# Variants of a minibinder against a DUF2202 domain-containing protein

The target is a DUF2202 domain-containing protein from Gammaproteobacteria.

Target sequence: MLVTGVPECCEVAWRAWHMDALYVGAFIEEVDMHDIEVAIDITSHEDIISVYEELLKGSRNHLRSFVSKIEAEGVVYKAQYLTQEEVDAIVDTSMERGSI

Starting binder sequence: MSEEEREEHRRRIRALERRKERLEDLYEDAERYLDANAPKEPSLRDPYRRGARMILEAIDDDINIIEEELERL

In silico complex, binder last:
């Protein structure tokens, strides 16, 4: 598969660099989701928890987007911070409505 | 409205402001990291920047969620 005007070897290098950025994005979302979950566990205010749950929903959607683009290249995404079971439970479900 | 209600209102604002500040710091850290690791070769740099933009937009989306809630408070 070639991008217009890019030799095959440069296309492979191009895909590798793009993939590295996608993996960074997925990692950030995995870490951020864990941080938000911890914050929810120690917070007693319902209205703050509601905002954190909206952020968590956004992070799940961002992870879905990153992983979808990674897997579109034929690679199975391996969890970087969360468990693989946690990641699979998220990315095997569709985008969530209502925020972000 | 009671003093307890006013205190709770202030605590909500501070909690959201702290979360926003952390996200703004994350945005800056991610931006510096991605810029520092950008390929020097122009033909590699453009695809890399598309991925980097996607990361920064994701963080900005979270900031916007918080900003919208702060406007309602």
């Amino acid at each position: 598969m070639l991008v217009t005007g890019v030799p095959e070897c440069c296309e492979v290098a191009w895909r590798a660099w793009h993939m590295d950025a996608l993996y960074v994005g997925a990692f950030i979302e995995e870490v951020d989701m864990h941080d938000i979950e911890v914050a929810i566990d120690i917070t007693s205010h319902e209205d703050i928890i509601s905002v954190y749950e909206e952020l968590l929903k956004g992070s799940r959607n961002h992870l879905r987007s990153f992983v979808s683009k990674i897997e579109a290249e034929g690679v199975v995404y391996k969890a970087q911070y969360l468990t693989q079971e946690e990641v699979d439970a998220i990315v095997d479900t569709s985008m969530e409505r209502g925020s972000i | 409205m009671s003093e307890e209600e006013r205190e709770e209102h202030r605590r909500r604002i501070r909690a959201l402001e702290r979360r926003k500040e952390r996200l703004e710091d994350l945005y800056e850290d991610a931006e510096r990291y991605l810029d520092a690791n950008a390929p020097k070769e122009p033909s590699l740099r453009d695809p890399y920047r598309r991925g980097a933009r996607m990361i920064l937009e994701a963080i900005d989306d979270d900031i916007n969620i918080i900003e919208e809630e702060l406007e309602r408070l």

All structures and binding outcomes are computational predictions, and none has been measured.

## R19Y

Following R19Y, the target is predicted to be bound less well than by the starting design, which serves as the first reference. R19, in the binder's first helix, lies against target L55. The tyrosine mutant cannot be placed reliably on the target, so its contacts offer no explanation.

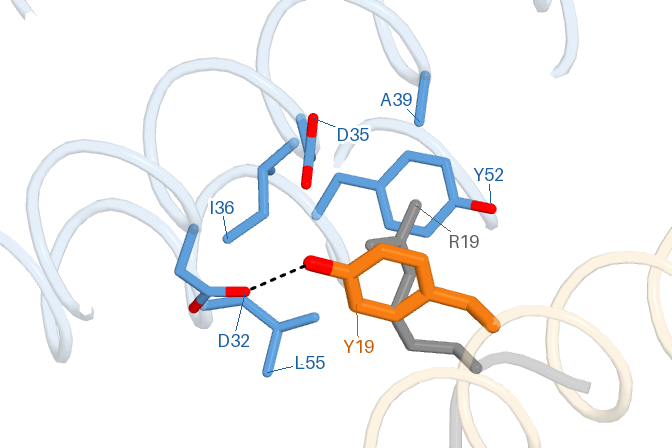
R19Y near target D32, D35, Y52 and L55, with the old side chain in gray, the new one in orange and target residues in blue. Here and below, any dashes link polar atoms that lie close in one sampled model; the discussion ignores those that don't recur across predictions.

## P47H

With P47H, the binder is expected to bind less tightly than the reference. P47, in the binder's second helix, rests on target W14, a favorable kind of pairing between proline and an aromatic ring. Histidine may fit less well, although the mutant's position is too uncertain to tell.

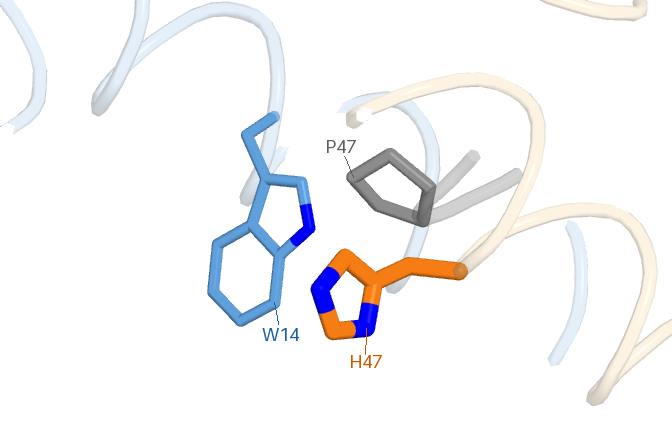
P47H beside target W14.

## I65E

Predicted binding after I65E is weaker. In the reference, I65 of the second helix makes a hydrophobic contact with target L55. The mutant has no dependable binding geometry, but a carboxylate would plausibly be a poor partner for leucine.

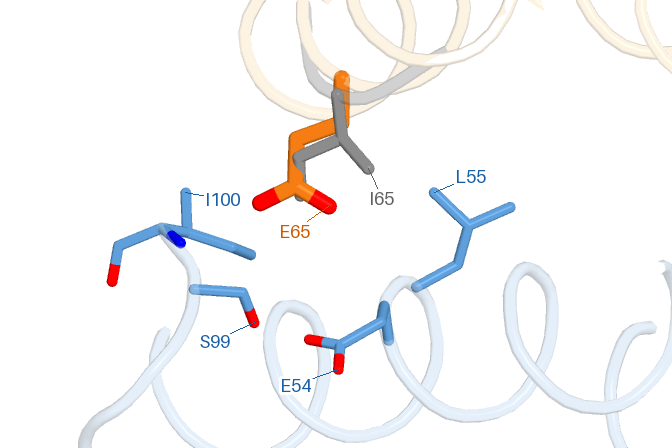
The I65E mutant superimposed on the reference pose, with target E54, L55, S99 and I100.

## I55T

Following I55T, the target is predicted to be bound far better, and this mutant becomes the reference. Binder I55, in the second helix, presses against target A21, V24, G25 and F66. Threonine stays against target G25 and hydrogen bonds to the backbone of A21 and G25. Elsewhere, binder L34, P47 and I59 gain contacts with target V24, H18 and I28, respectively, while contacts with target A13 and L22 disappear.

Glycine leaves the target's backbone exposed here. A smaller side chain bearing a hydroxyl can use that backbone, and probably lets the helices settle closer together.

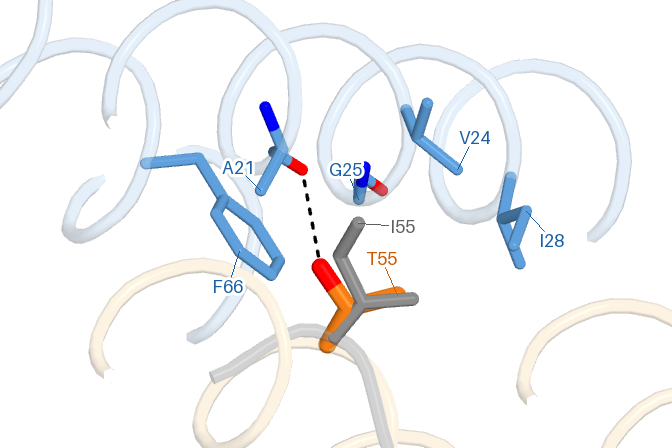
I55T among target A21, V24, G25, I28 and F66.

## R22Q

With R22Q, the binder is expected to bind less tightly than the new reference. R22 of the first helix forms a salt bridge with target D35, whereas glutamine finds no lasting partner. Binder R19 also loses its bridge to target D35 and its contact with target Y52. Weaker pairing with this acidic region is the likely cost.

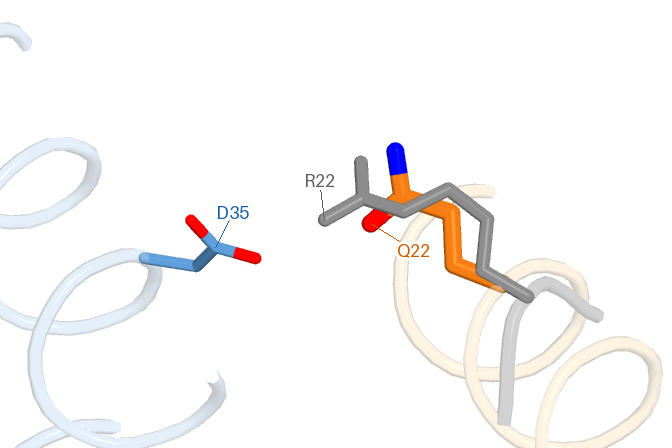
R22Q beside target D35.

## T55W

Modelled binding after T55W is much weaker. Tryptophan removes the hydroxyl that bonds to the backbone of target A21 and G25, and no trustworthy arrangement of the complex emerges. The indole is presumably too large for so close an approach between helices.

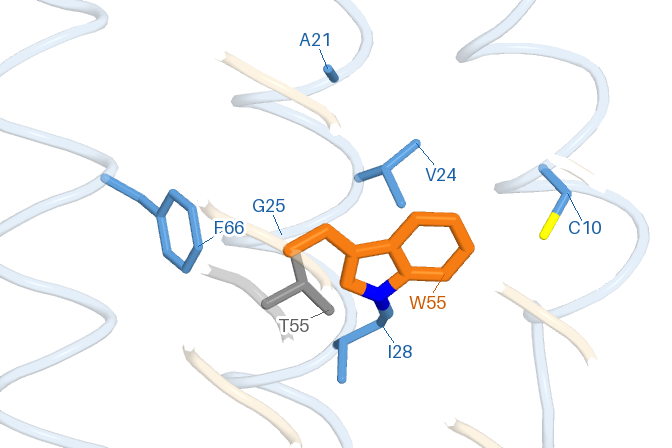
T55W with target C10, A21, V24, G25, I28 and F66.

## G51E

Following G51E, the target is predicted to be bound far worse than by the reference. G51 of the second helix only grazes target H18, A21 and L22. Glutamate reaches target H18 and L22 and forms a salt bridge with K69, but binder T55 loses both hydrogen bonds to the target backbone, and binder P47 leaves target H18. The added side chain seems to wedge the helices apart, at a cost that the bridge does not repay.

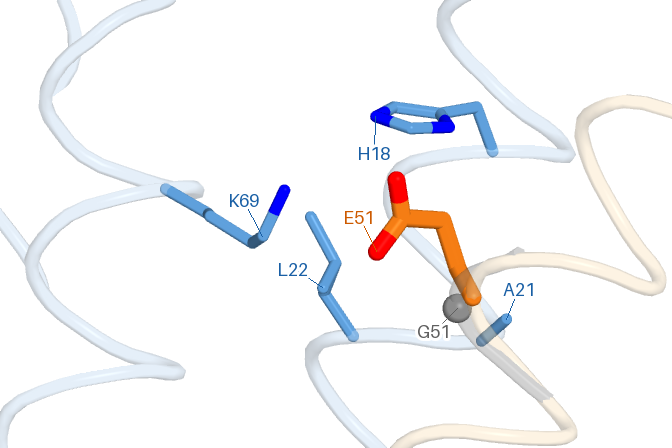
G51E among target H18, A21, L22 and K69.

## D61L

With D61L, the binder is expected to bind less tightly. D61 of the second helix lies against target H62 and hydrogen bonds to it, while leucine only brushes that residue. Binder E69 also comes near the like-charged target D47. Losing the polar partner for histidine is the simplest explanation.

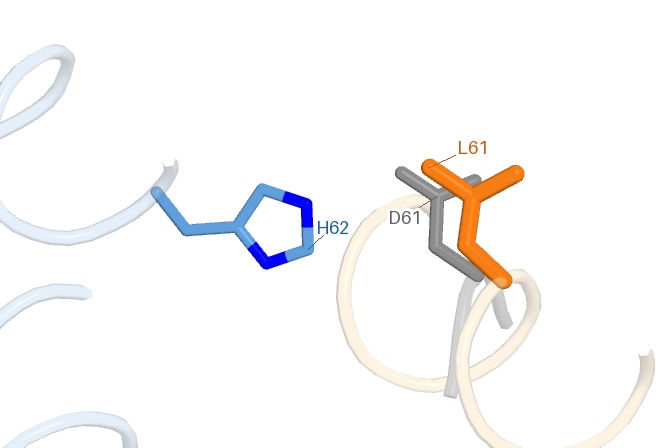
D61L beside target H62.

## R19F

Computed binding after R19F is much weaker. In the reference, binder R19 bridges to target D35 and rests on Y52. Phenylalanine instead contacts target I36 and L55. Gains elsewhere, including a salt bridge from binder R22 to target D32, do not compensate. Taken with R19Y, this suggests that a rigid aromatic ring suits the site poorly.

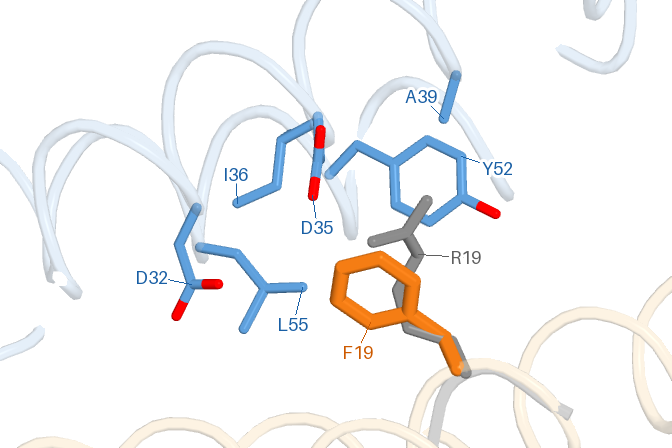
R19F among target D32, D35, I36, Y52 and L55.

## P47L

Following P47L, the target is predicted to be bound less well. Proline and leucine both touch target H18, so the contacts do not explain the difference. Since histidine also fares worse, proline may matter for shaping the backbone near the start of the second helix.

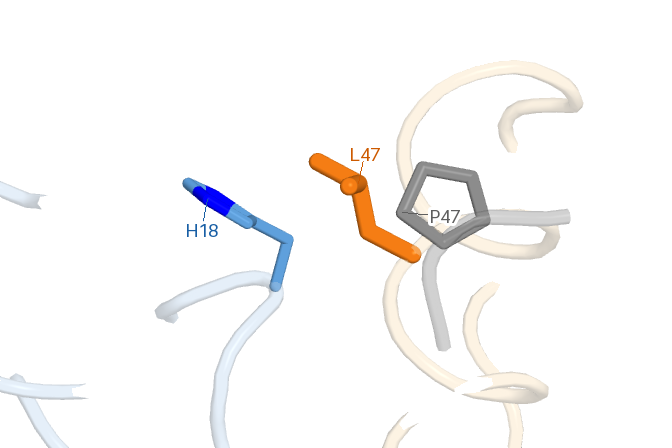
P47L beside target H18.

## A58Q

With A58Q, the binder is expected to bind far less tightly. Both side chains reach from the second helix to target H62 and F66. With glutamine, however, binder T55 loses its hydrogen bond to target G25, and binder R12 and L16 lose contact with target H45 and I48. The longer, polar side chain probably displaces the binder from a surface that alanine fits closely.

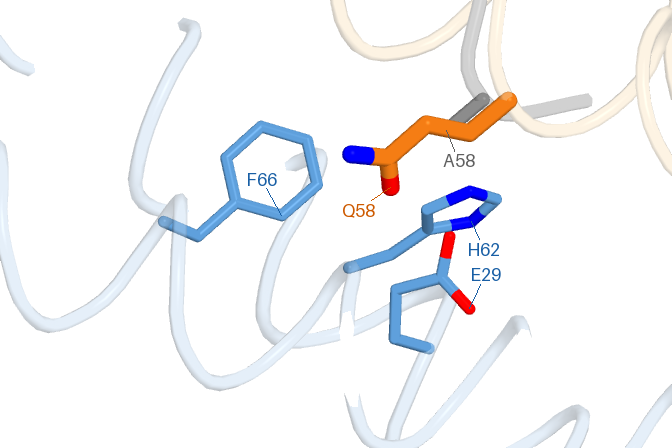
A58Q among target E29, H62 and F66.

## I59W

Predicted binding after I59W is much weaker. I59 of the second helix meets target I28 in a compact aliphatic contact. The mutant's placement is unreliable, so crowding by the large ring is only a plausible explanation.

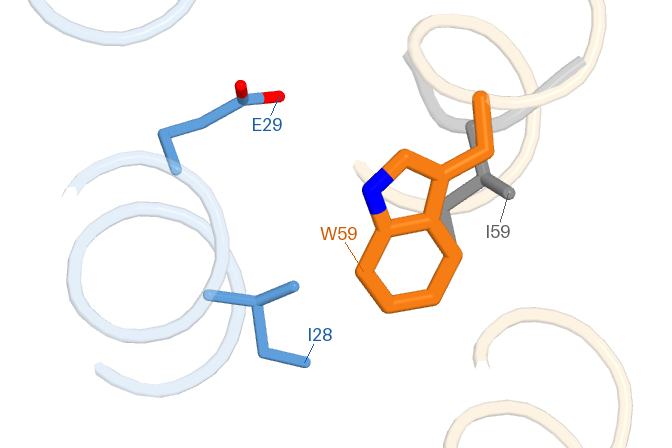
I59W beside target I28 and E29.

## E69A

Following E69A, the target is predicted to be bound better, making I55T+E69A the reference. Alanine, late in the second helix, keeps glutamate's contact with target V51, and binder L73 gains one with target D47. Removing a negative charge likely helps beside a hydrophobic valine and an acidic aspartate.

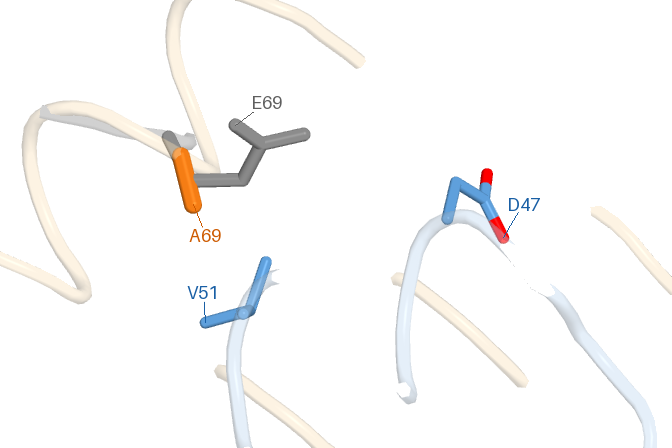
E69A beside target D47 and V51.

## T55W, repeated

With T55W in this reference, the binder is expected to bind less tightly. This time the tryptophan can be placed, and it covers target V24, G25, I28 and F66, but threonine's hydrogen bond to the backbone of target A21 is gone. The first helix also rearranges its contacts with target H45, and binder R12 loses its salt bridge to target D47. Broader packing appears to be no substitute for a close, hydrogen-bonded fit.

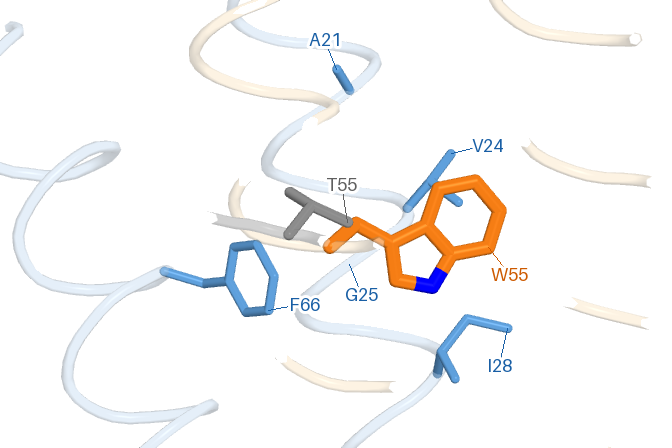
T55W among target A21, V24, G25, I28 and F66.

## R12E

Modelled binding after R12E is stronger, and the edit joins the reference. R12 of the first helix touches target H45 and I48 and bridges to D47. Glutamate gives up the bridge, adds a contact with target T43, and hydrogen bonds to both the backbone and side chains of target S44 and H45.

Binder E5 and H9 gain hydrogen bonds to target H45 and D47, respectively, while the losses include the bond from binder E8 to target H45 and the bridge from binder R19 to target D35. The target loop seems to offer more to a hydrogen-bond acceptor than to a positive charge.

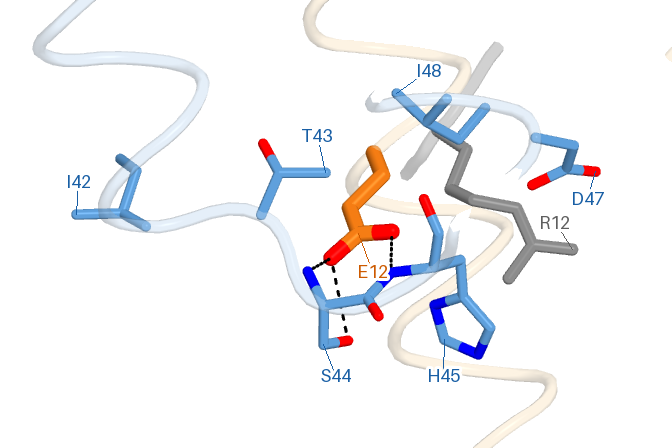
R12E with target T43, S44, H45, D47 and I48.

## E12K

Following E12K, the target is predicted to be bound worse than by the reference. Lysine restores the salt bridge to target D47 but forfeits glutamate's hydrogen bonds to the loop, and those made by binder E5 and H9 also vanish. Binder R19 and R22 gain bridges to target D35, as does binder R72 to target E54, yet the loop network apparently counts for more.

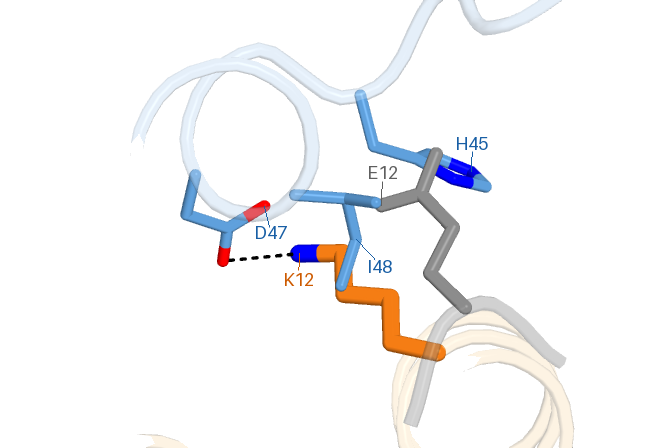
E12K with target H45, D47 and I48, the reference binder superimposed on the mutant's pose.

## R19M

With R19M, the binder is expected to bind about as tightly, and the reference is unchanged. Here binder R19 bridges to target D32, hydrogen bonds to the backbone of D35 and rests on Y52. Methionine loses the polar interactions but keeps target Y52 and adds I36. Elsewhere, contacts with target V24 and I28 appear as others with I48 and H18 lapse. Given the aromatic mutants, a long, flexible chain may matter more here than charge.

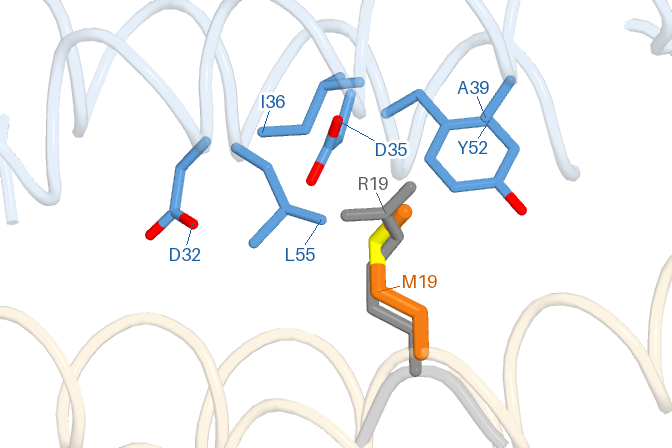
R19M among target D32, D35, I36 and Y52.

## The overall design and the target's preferences

The best design is R12E+I55T+E69A, which is predicted to bind far better than the starting binder and has a confidently modelled interface.

Final sequence: MSEEEREEHRREIRALERRKERLEDLYEDAERYLDANAPKEPSLRDPYRRGARMTLEAIDDDINIIEEALERL

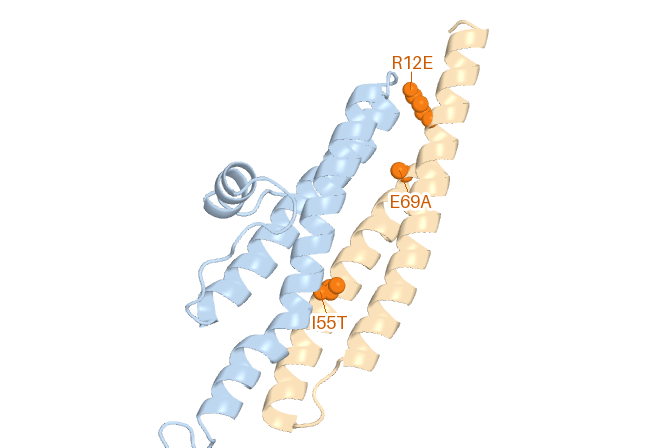
The final complex, with the target in pale blue, the binder in pale orange and the side chains of R12E+I55T+E69A as orange spheres.

The predictions favor a second helix that lies close against the target. On the binder, this means threonine at 55 to bond with the backbone of target A21 and G25, flanked by glycine at 51 and alanine at 58. They also favor proline at 47, isoleucines at 59 and 65 against target I28 and L55, aspartate at 61 for target H62, and a small, neutral residue at 69 beside target V51.

On the first helix, the predictions favor glutamate at 12 for the target's S44 and H45 loop, arginine at 22 near target D35, and a flexible arginine or methionine at 19 against target Y52. They disfavor aromatic rings at 19, a positive charge at 12, glutamate at 65 or 69, and added bulk at 51, 55, 58 or 59, even where the larger side chain makes new contacts of its own.